Mutating a minibinder against an HNH nuclease domain-containing protein

The starting design was a minibinder of 71 residues, folded into four helices, that sat against a helix and the neighbouring loops of its target, an HNH nuclease domain-containing protein from Roseobacteraceae. All structures and effects on binding described here were computed, and none was measured.

Target sequence, possibly one domain of the full protein: MAQSNEYTTPRWARFKAAIIRRDMGVCQMCGAALVVGRKHHRSAVVDHIRPAVLRPDLFYDPENTRAICKRCHDTDCQRIERRHAGDAEAIARAKSRQHDIGVDGWPL

Starting binder sequence: SLLNELLEALVAWAKGRASTEEVDALEDRLEREDPEAYQRVVAFKERVVAERGDSIPAEELFEASLRELGQ

Predicted complex (target, then binder):
Amino acid sequence: MAQSNEYTTPRWARFKAAIIRRDMGVCQMCGAALVVGRKHHRSAVVDHIRPAVLRPDLFYDPENTRAICKRCHDTDCQRIERRHAGDAEAIARAKSRQHDIGVDGWPL
Amino acid sequence: SLLNELLEALVAWAKGRASTEEVDALEDRLEREDPEAYQRVVAFKERVVAERGDSIPAEELFEASLRELGQ
């Protein structure tokens, strides 16, 4: 699909690097240090808070992204997205309730 | 070539010597003006991700792209 092709662009590589830097190389869900440059369960991925399939207009919106580790992405984020399939705002609300660092989150 | 201009700009960006806006404009131009060359850049990243995983650092990716796709 066009979105999988977009992940292989140089633009995405630059965007991903910028989001990891913005987020200090720390998983925004579990607080673990992110791994860069090798396959690892703590390897950095960029999570689209509202999934790209539901909100393609937000694909490059830095406010719709966070750096997380692969384990959090493949477990907690995928579970949230399945539970609220098709409802981008419900997904976003559920993801905001799982902040690890205790920053001020949005109320649901 | 426009392809070489983009490849050099990507490396410069990774080293902090080119702005995001400058490289975005070159990338958009290449995709528009020579989509087959642009697809070679995309296909190269697809191959690297298949071999190394999605976590390759941007600088390493872009240096490899210039080395492999440049003139």
């Amino acid at each position: 699909m066009a979105q999988s092709n977009e992940y292989t662009t140089p633009r995405w590589a630059r965007f991903k690097a910028a989001i990891i830097r913005r987020d200090m190389g720390v998983c925004q869900m579990c607080g673990a240090a992110l791994v860069v440059g090798r396959k690892h369960h703590r390897s950095a991925v960029v999570d689209h808070i509202r999934p790209a399939v539901l909100r393609p207009d937000l694909f490059y919106d830095p406010e719709n992204t966070r750096a997380i580790c692969k384990r959090c992405h493949d477990t907690d984020c995928q579970r949230i997205e399945r539970r609220h399939a098709g409802d981008a705002e419900a997904i976003a609300r559920a993801k905001s309730r799982q902040h690890d660092i205790g920053v001020d989150g949005w109320p649901l | 070539s426009l392809l070489n201009e983009l490849l050099e700009a990507l490396v410069a960006w990774a080293k902090g010597r080119a702005s995001t806006e400058e490289v975005d404009a070159l990338e958009d131009r290449l995709e528009r003006e020579d989509p087959e060359a642009y697809q070679r850049v995309v296909a190269f990243k697809e191959r690297v991700v298949a071999e190394r995983g999605d976590s390759i650092p941007a600088e390493e990716l872009f240096e490899a792209s210039l080395r492999e796709l440049g003139q």

The binder's second helix presented Asp24, Glu27 and Asp28 to the target's Arg11 and Arg14, while binder Leu10, Tyr38, Val41 and Phe62 gathered around target Pro10. The third helix ran past target Thr8, and the loop after it reached target Lys16 and the stretch from Val36 to Arg38. Each variant was made from the best design so far, called the incumbent, and compared with it.

The first variant changed aspartate 24 to asparagine and glycine 53 to glutamate. Asp24 had formed salt bridges with target Arg11 and Arg14, and Gly53 had grazed target Lys39. Predicted binding was far weaker, and the binder could not be placed reliably. Removing a negative charge beside the arginines was a plausible cause, but so was replacing a flexible loop glycine.

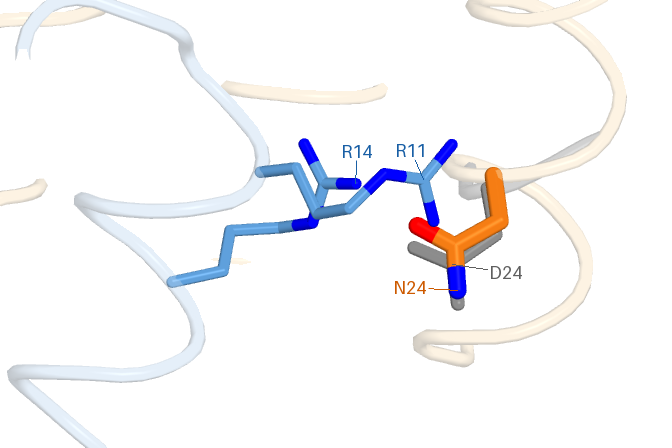
Aspartate 24 to asparagine, overlaid on the earlier pose, with the old side chain in gray, the new one in orange and target Arg11 and Arg14 in blue. Here and below, any dashes link polar atoms that lie close in one sampled model; some don't hold up in repeat predictions, and the text doesn't count them.

Next, arginine 52 to alanine was paired with leucine 61 to phenylalanine. Arg52 had lightly touched target Gly37 and Lys39, as Leu61 had target Ala13. The variant scored far below the incumbent and had no dependable pose. Such faint contacts did little to explain the drop, which could not be assigned to either mutation.

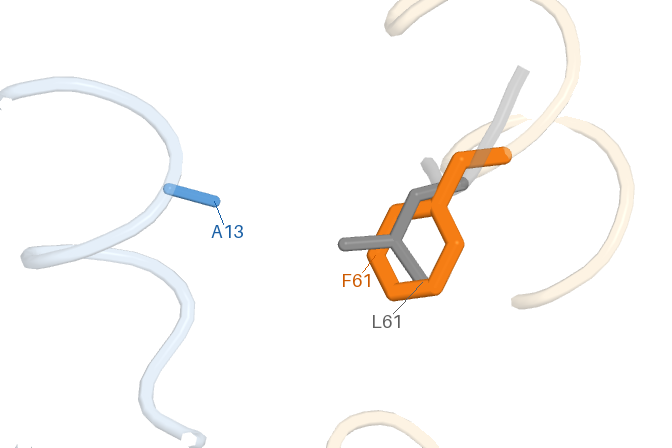
Leucine 61 to phenylalanine, overlaid on the earlier pose beside target Ala13.

Valine 23 to alanine shortened a second-helix side chain that rested against target Arg14. Predicted binding was stronger, and this variant became the incumbent. Ala23 still lay against Arg14, so the contacts did not account for the gain. The smaller group may have given the arginine more room to settle among its acidic partners.

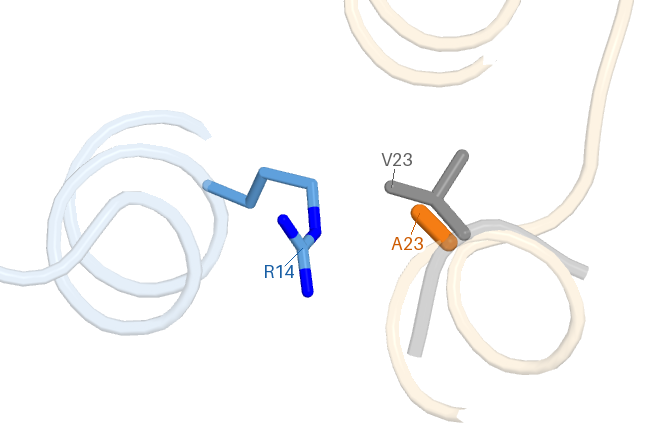
Valine 23 to alanine, with target Arg14.

With Ala23 carried forward, valine 49 to tyrosine altered a third-helix position that had no lasting contact with the target. The result scored far below the incumbent. No trustworthy pose emerged, leaving only the guess that a large ring disturbed the binder's own packing or crowded the interface.

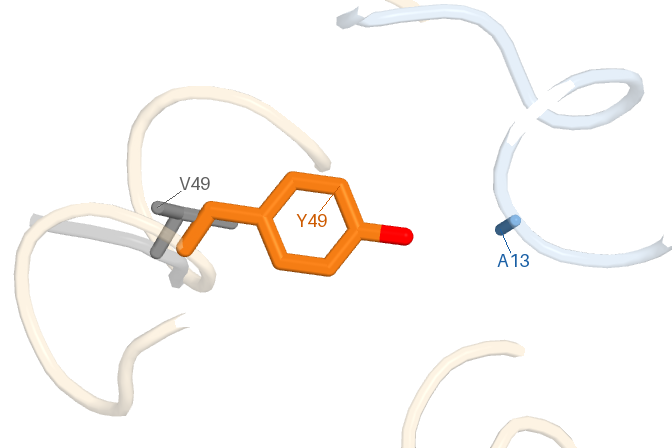
Valine 49 to tyrosine, superimposed on the earlier pose near target Ala13.

Glutamate 27 to aspartate kept a negative charge while removing one methylene group. Glu27 had lain against target Pro10 and Arg11, hydrogen bonded to the Arg11 backbone and formed a salt bridge with Arg14. Binding was predicted to be much weaker, and the binder's position became uncertain. Charge alone was apparently insufficient here, perhaps because reaching both the backbone and Arg14 took the full length of glutamate.

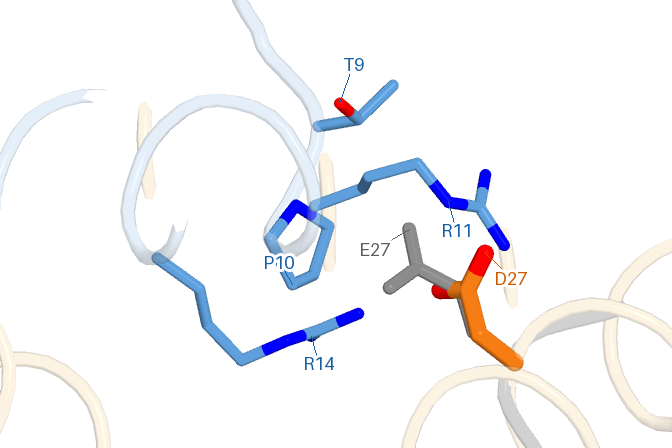
Glutamate 27 to aspartate, overlaid on the earlier pose with target Thr9, Pro10, Arg11 and Arg14.

In the third helix, tyrosine 38 to arginine replaced a ring that leaned on target Pro10. This variant fell far below the incumbent in score, with no reliable placement. Aromatic rings make good partners for proline, and a flexible, positively charged chain was probably a poor substitute so close to the target's own arginines.

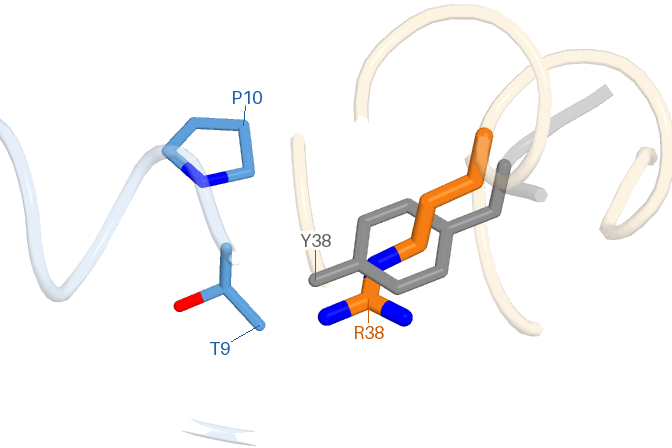
Tyrosine 38 to arginine, with target Thr9 and Pro10.

Serine 55 to lysine changed the binder's loop. Ser55 had touched target Val36, shared a backbone-to-backbone hydrogen bond with Gly37 and hydrogen bonded to the backbone of Arg38. Predicted binding weakened sharply, and the complex could not be modelled with confidence. The two backbones came close here, which likely left little room for a long, charged side chain.

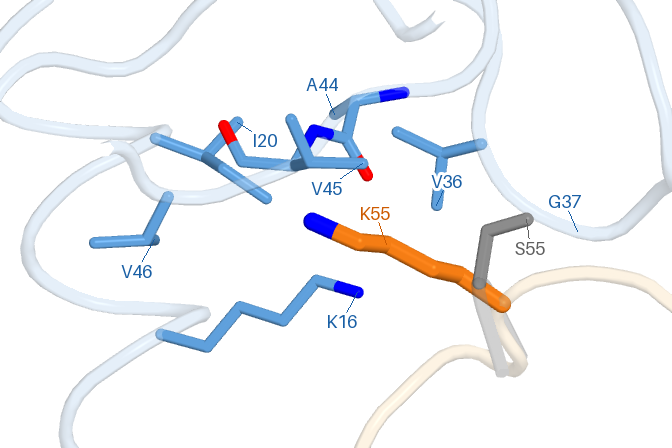
Serine 55 to lysine, set on the earlier pose among target residues including Lys16, Val36, Gly37 and Ala44.

Glutamate 46 to leucine put a hydrophobic side chain where the third helix met target Thr8. It scored far below the incumbent and gave no settled pose. The old contact did not explain so large a loss, though an acid may have suited the polar threonine and this generally basic target better than leucine did.

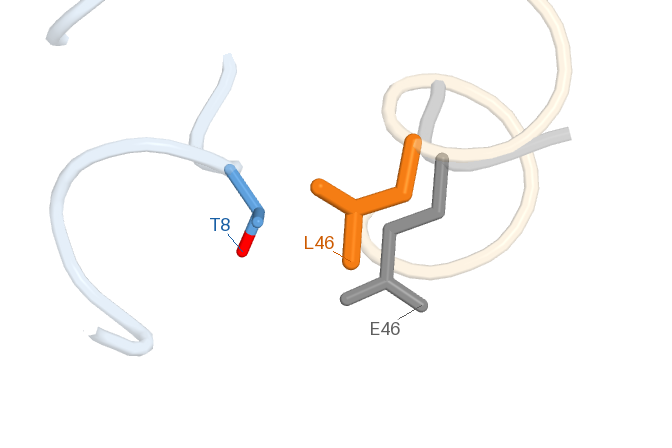
Glutamate 46 to leucine, overlaid on the earlier pose beside target Thr8.

Proline 57 to leucine replaced a loop residue that sat against target Val36. Predicted binding was far weaker, and where the binder lay was unclear. Leucine is also hydrophobic, so the missing property may have been proline's rigidity, which could have held the loop in shape for the target.

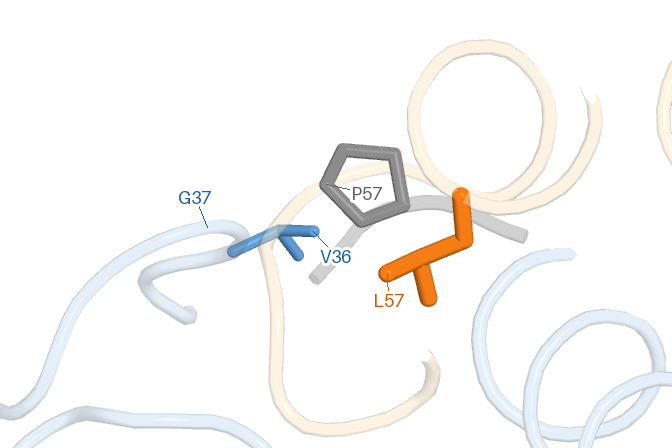
Proline 57 to leucine, superimposed on the earlier pose with target Val36 and Gly37.

Another variant combined tyrosine 38 to arginine with glycine 53 to alanine, changing the ring beside target Pro10 and the glycine that skimmed target Lys39. It scored far below the incumbent, without a credible pose. Arg38 alone had been enough for such a drop, so this showed only that Ala53 did not rescue it.

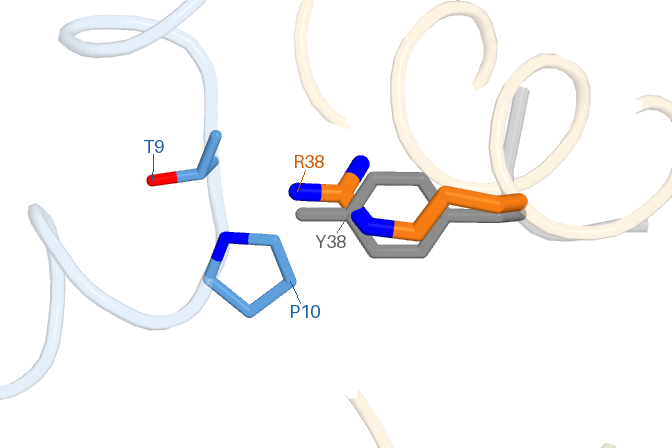
Tyrosine 38 to arginine, overlaid on the earlier pose with target Thr9 and Pro10.

Glutamate 5 to arginine came together with lysine 45 to phenylalanine. Glu5 had made no persistent contact, whereas Lys45 had touched target Thr8 and hydrogen bonded to the backbone of Tyr7. The pair scored above the incumbent and replaced it, so both mutations were carried forward with Ala23. Arg5 stayed out of steady contact, while Phe45 lay along target Thr8, Thr9 and Pro10. Elsewhere, binder Glu27 gained a salt bridge with target Arg11, binder Ser55 met target Ala44 but lost its bond to Arg38, and binder Phe62 left target Pro10. The broad surface of the new ring was the likelier source of the gain, but neither mutation was tried alone.

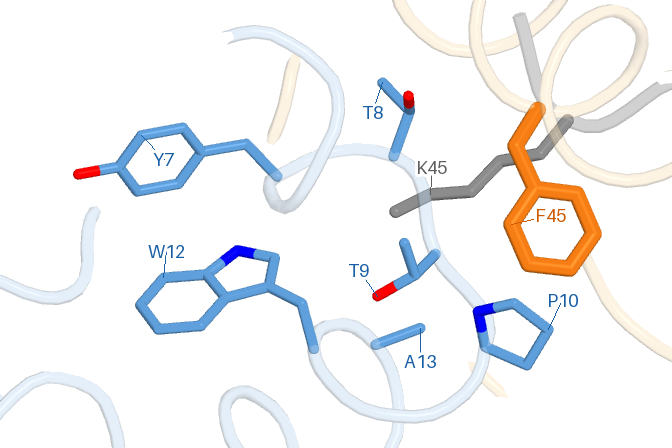
Lysine 45 to phenylalanine, with target residues including Tyr7, Thr8, Thr9 and Pro10.

Leucine 6 to phenylalanine enlarged a first-helix residue that had no regular partner on the target. Predicted binding was weaker. Phe6 did reach target Pro10, but the salt bridge between binder Glu27 and target Arg11 disappeared. The ring may have crowded an already well-filled site, costing more than its new contact was worth.

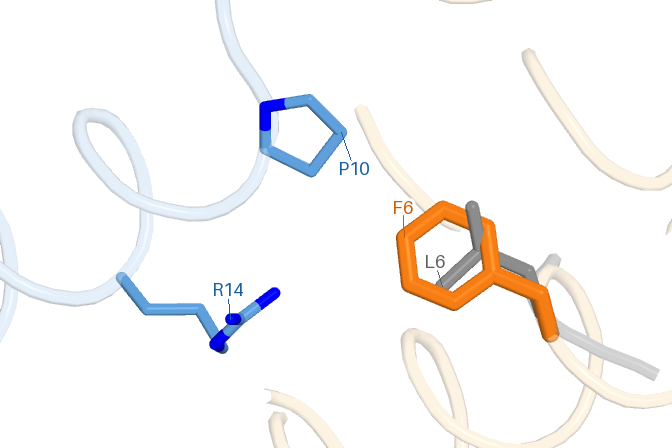
Leucine 6 to phenylalanine, with target Pro10 and Arg14.

In the loop, isoleucine 56 to serine changed a residue that only brushed target Gly37. The variant scored below the incumbent. Ser56 made faint contact with target Val36 and Gly37, while its neighbour Ser55 came away from target Val36 and Ala44, and binder Glu27 lost its salt bridge to target Arg11. Isoleucine had probably helped indirectly, by bracing the loop.

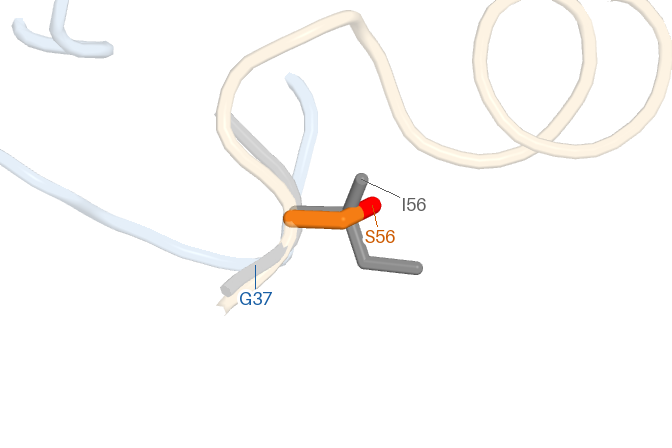
Isoleucine 56 to serine, with target Gly37.

Tryptophan 13 to alanine was then combined with leucine 61 to tyrosine. Binder Trp13 had covered target Arg14 and Ala17, and Leu61 had just reached target Ala13. Predicted binding was much weaker. The new alanine held no steady contact, and Tyr61 touched the target as lightly as leucine had. Binder Ala23, Tyr38 and Val42 parted from target Arg14, Pro10 and Thr8 respectively, although binder Ile56 met target Gly37 and binder Phe62 regained Pro10. Losing the indole ring against the arginine seemed the main cause, but a contribution from Tyr61 could not be excluded.

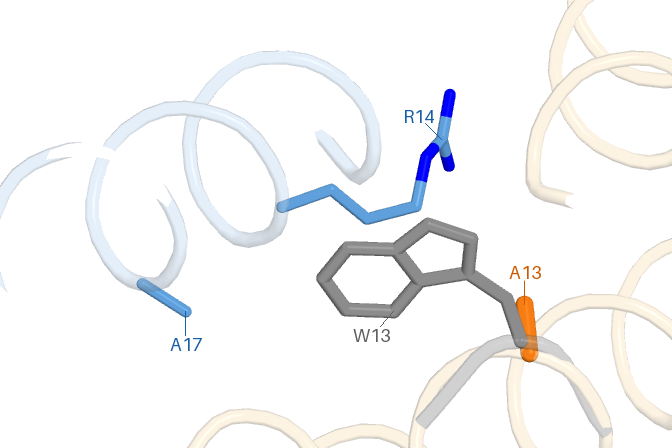
Tryptophan 13 to alanine, with target Arg14 and Ala17.

Serine 55 to alanine removed a hydroxyl group. In this incumbent, Ser55 nestled against target Val36 and Ala44 and bonded to the Gly37 backbone through both its side chain and its own backbone. The score came out below the incumbent's. Ala55 kept only the Val36 contact and the bond between backbones. Binder Arg52 also lost its hydrogen bond to target Gly37, and binder Asp54 its salt bridge to target Lys16. Taken with the lysine variant, this suggested that the position needed both small size and a hydrogen-bonding side chain.

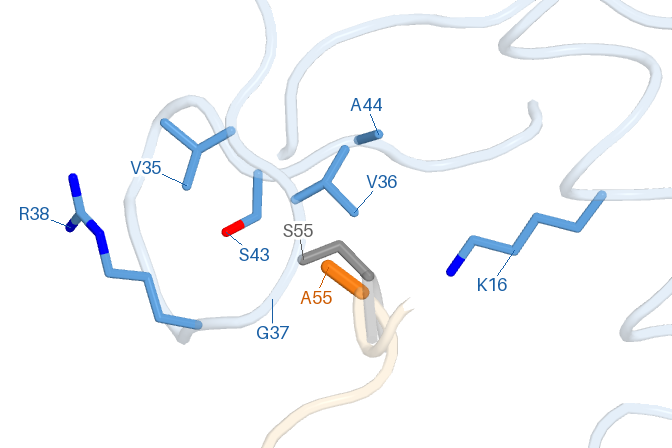
Serine 55 to alanine, with target residues including Lys16, Val36, Gly37 and Ala44.

Glutamine 39 to leucine altered a third-helix residue in glancing contact with target Asn5. Predicted binding was essentially unchanged, and the incumbent was kept. Leu39 had no stable contact with the target, which suggested that the touch on Asn5 had contributed little.

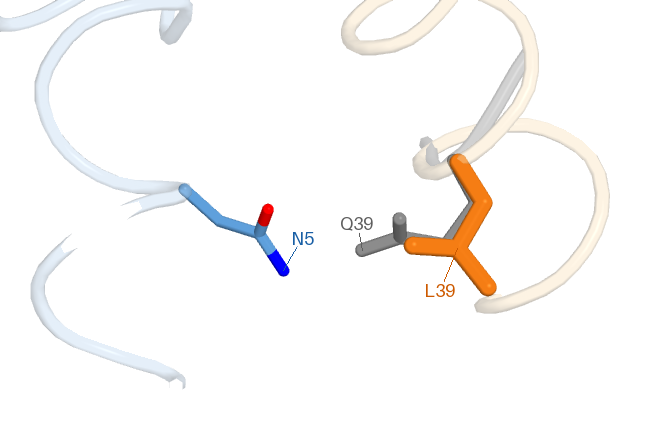
Glutamine 39 to leucine, with target Asn5.

Aspartate 24 to glutamate was paired with glutamate 27 to leucine. Both old residues had formed salt bridges with target Arg11 and Arg14 and hydrogen bonded with Arg11, and Glu27 had also rested on target Pro10 and Arg11. This variant scored far below the incumbent and could not be positioned with any certainty. Leucine could supply neither the charge nor the side-chain hydrogen bond of Glu27, a likely cause, though the longer acid at position 24 may also have fitted poorly.

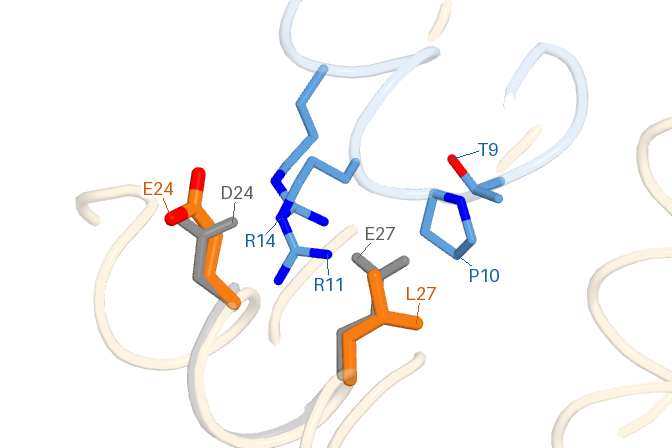
Glutamate 27 to leucine and aspartate 24 to glutamate, overlaid on the earlier pose with target Thr9, Pro10, Arg11 and Arg14.

Aspartate 54 to methionine replaced a loop residue that held target Lys16 through a salt bridge and a hydrogen bond from its own backbone. Binding was predicted to be weaker. Met54 kept the hydrogen bond but could not form the salt bridge. Binder Tyr38, Ala50 and Ser55 lost their respective contacts with target Pro10, Lys39 and Ala44, while Ser55 regained its bond to the target's Arg38 backbone. The charge pair had probably helped to anchor the loop.

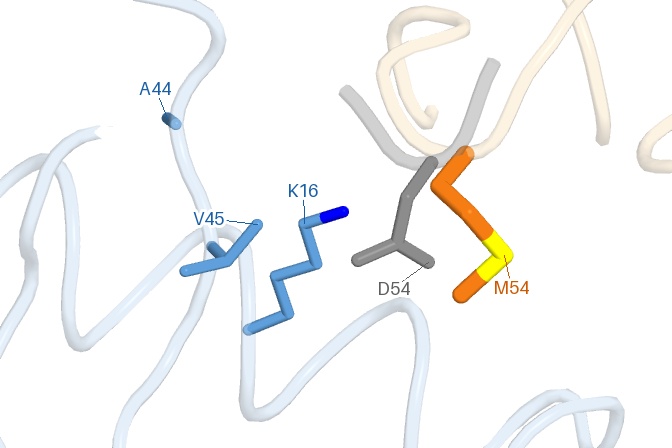
Aspartate 54 to methionine, with target Lys16, Ala44 and Val45.

Glutamate 27 to arginine was made alongside aspartate 28 to leucine. Glu27 had engaged target Pro10, Arg11 and Arg14, and Asp28 had formed a salt bridge with Arg11. Predicted binding was far weaker. The binder took up a different pose, in which Arg27 lay against target Trp106 and Leu28 had no consistent partner. Reversing one charge and removing another likely spoiled the acidic patch that had oriented the binder, though the two effects were not separated.

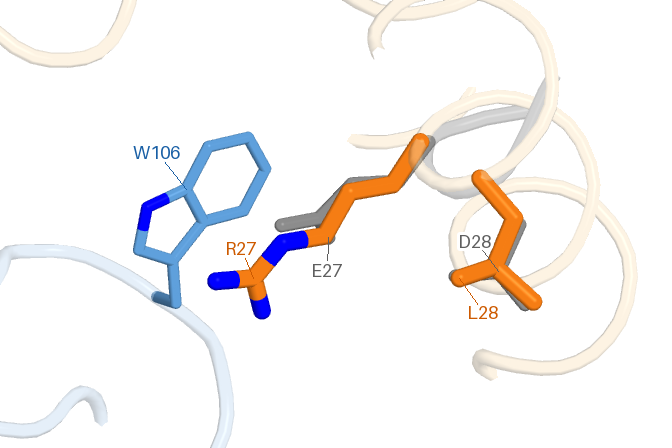
Glutamate 27 to arginine and aspartate 28 to leucine, with the old binder overlaid on the new pose and target Trp106 drawn.

The best design overall carried valine 23 to alanine, glutamate 5 to arginine and lysine 45 to phenylalanine. It scored far above the starting design, and its interface was predicted with confidence.

Final binder sequence: SLLNRLLEALVAWAKGRASTEEADALEDRLEREDPEAYQRVVAFFERVVAERGDSIPAEELFEASLRELGQ

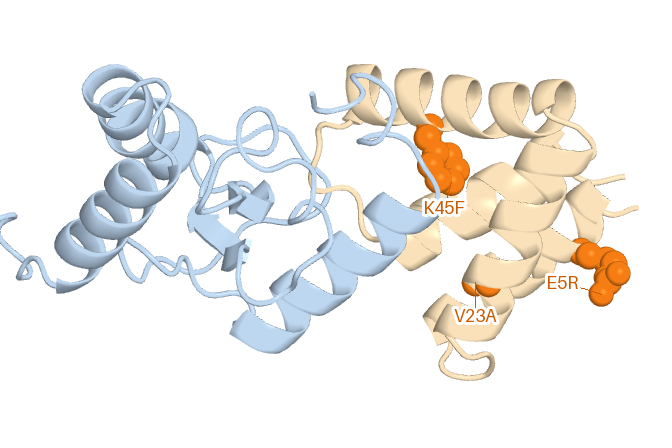
The whole final complex, with the target in pale blue, the binder in pale orange and the side chains that differ from the start as orange spheres.

Against this target, the predictions favored an acidic second helix, with binder Asp24, Glu27 and Asp28 facing target Arg11 and Arg14. The evidence was clearest at position 27, where even aspartate could not stand in for glutamate; positions 24 and 28 were changed only in combinations. Beside target Arg14, alanine was preferred to valine at binder position 23, and the large ring of Trp13 appeared useful. Target Thr8 to Pro10 suited a hydrophobic, aromatic surface built from binder Leu10, Tyr38, Val41, Val42 and probably Phe45, with glutamate preferred to leucine at position 46. In the binder's loop, the predictions favored an acid at 54 for target Lys16, a small hydrogen-bonding serine at 55 for target Gly37, and Ile56 and Pro57, apparently as supports.

The predictions went against stripping charge from the acidic patch, placing positive side chains at binder positions 27, 38 or 55, and adding aromatic bulk at 6 or 49. Aromatic residues at 61 appeared only in paired variants that scored poorly, so their own effect remained unknown. Having little contact with the target did not make a position safe to change, and a new contact did not always strengthen predicted binding.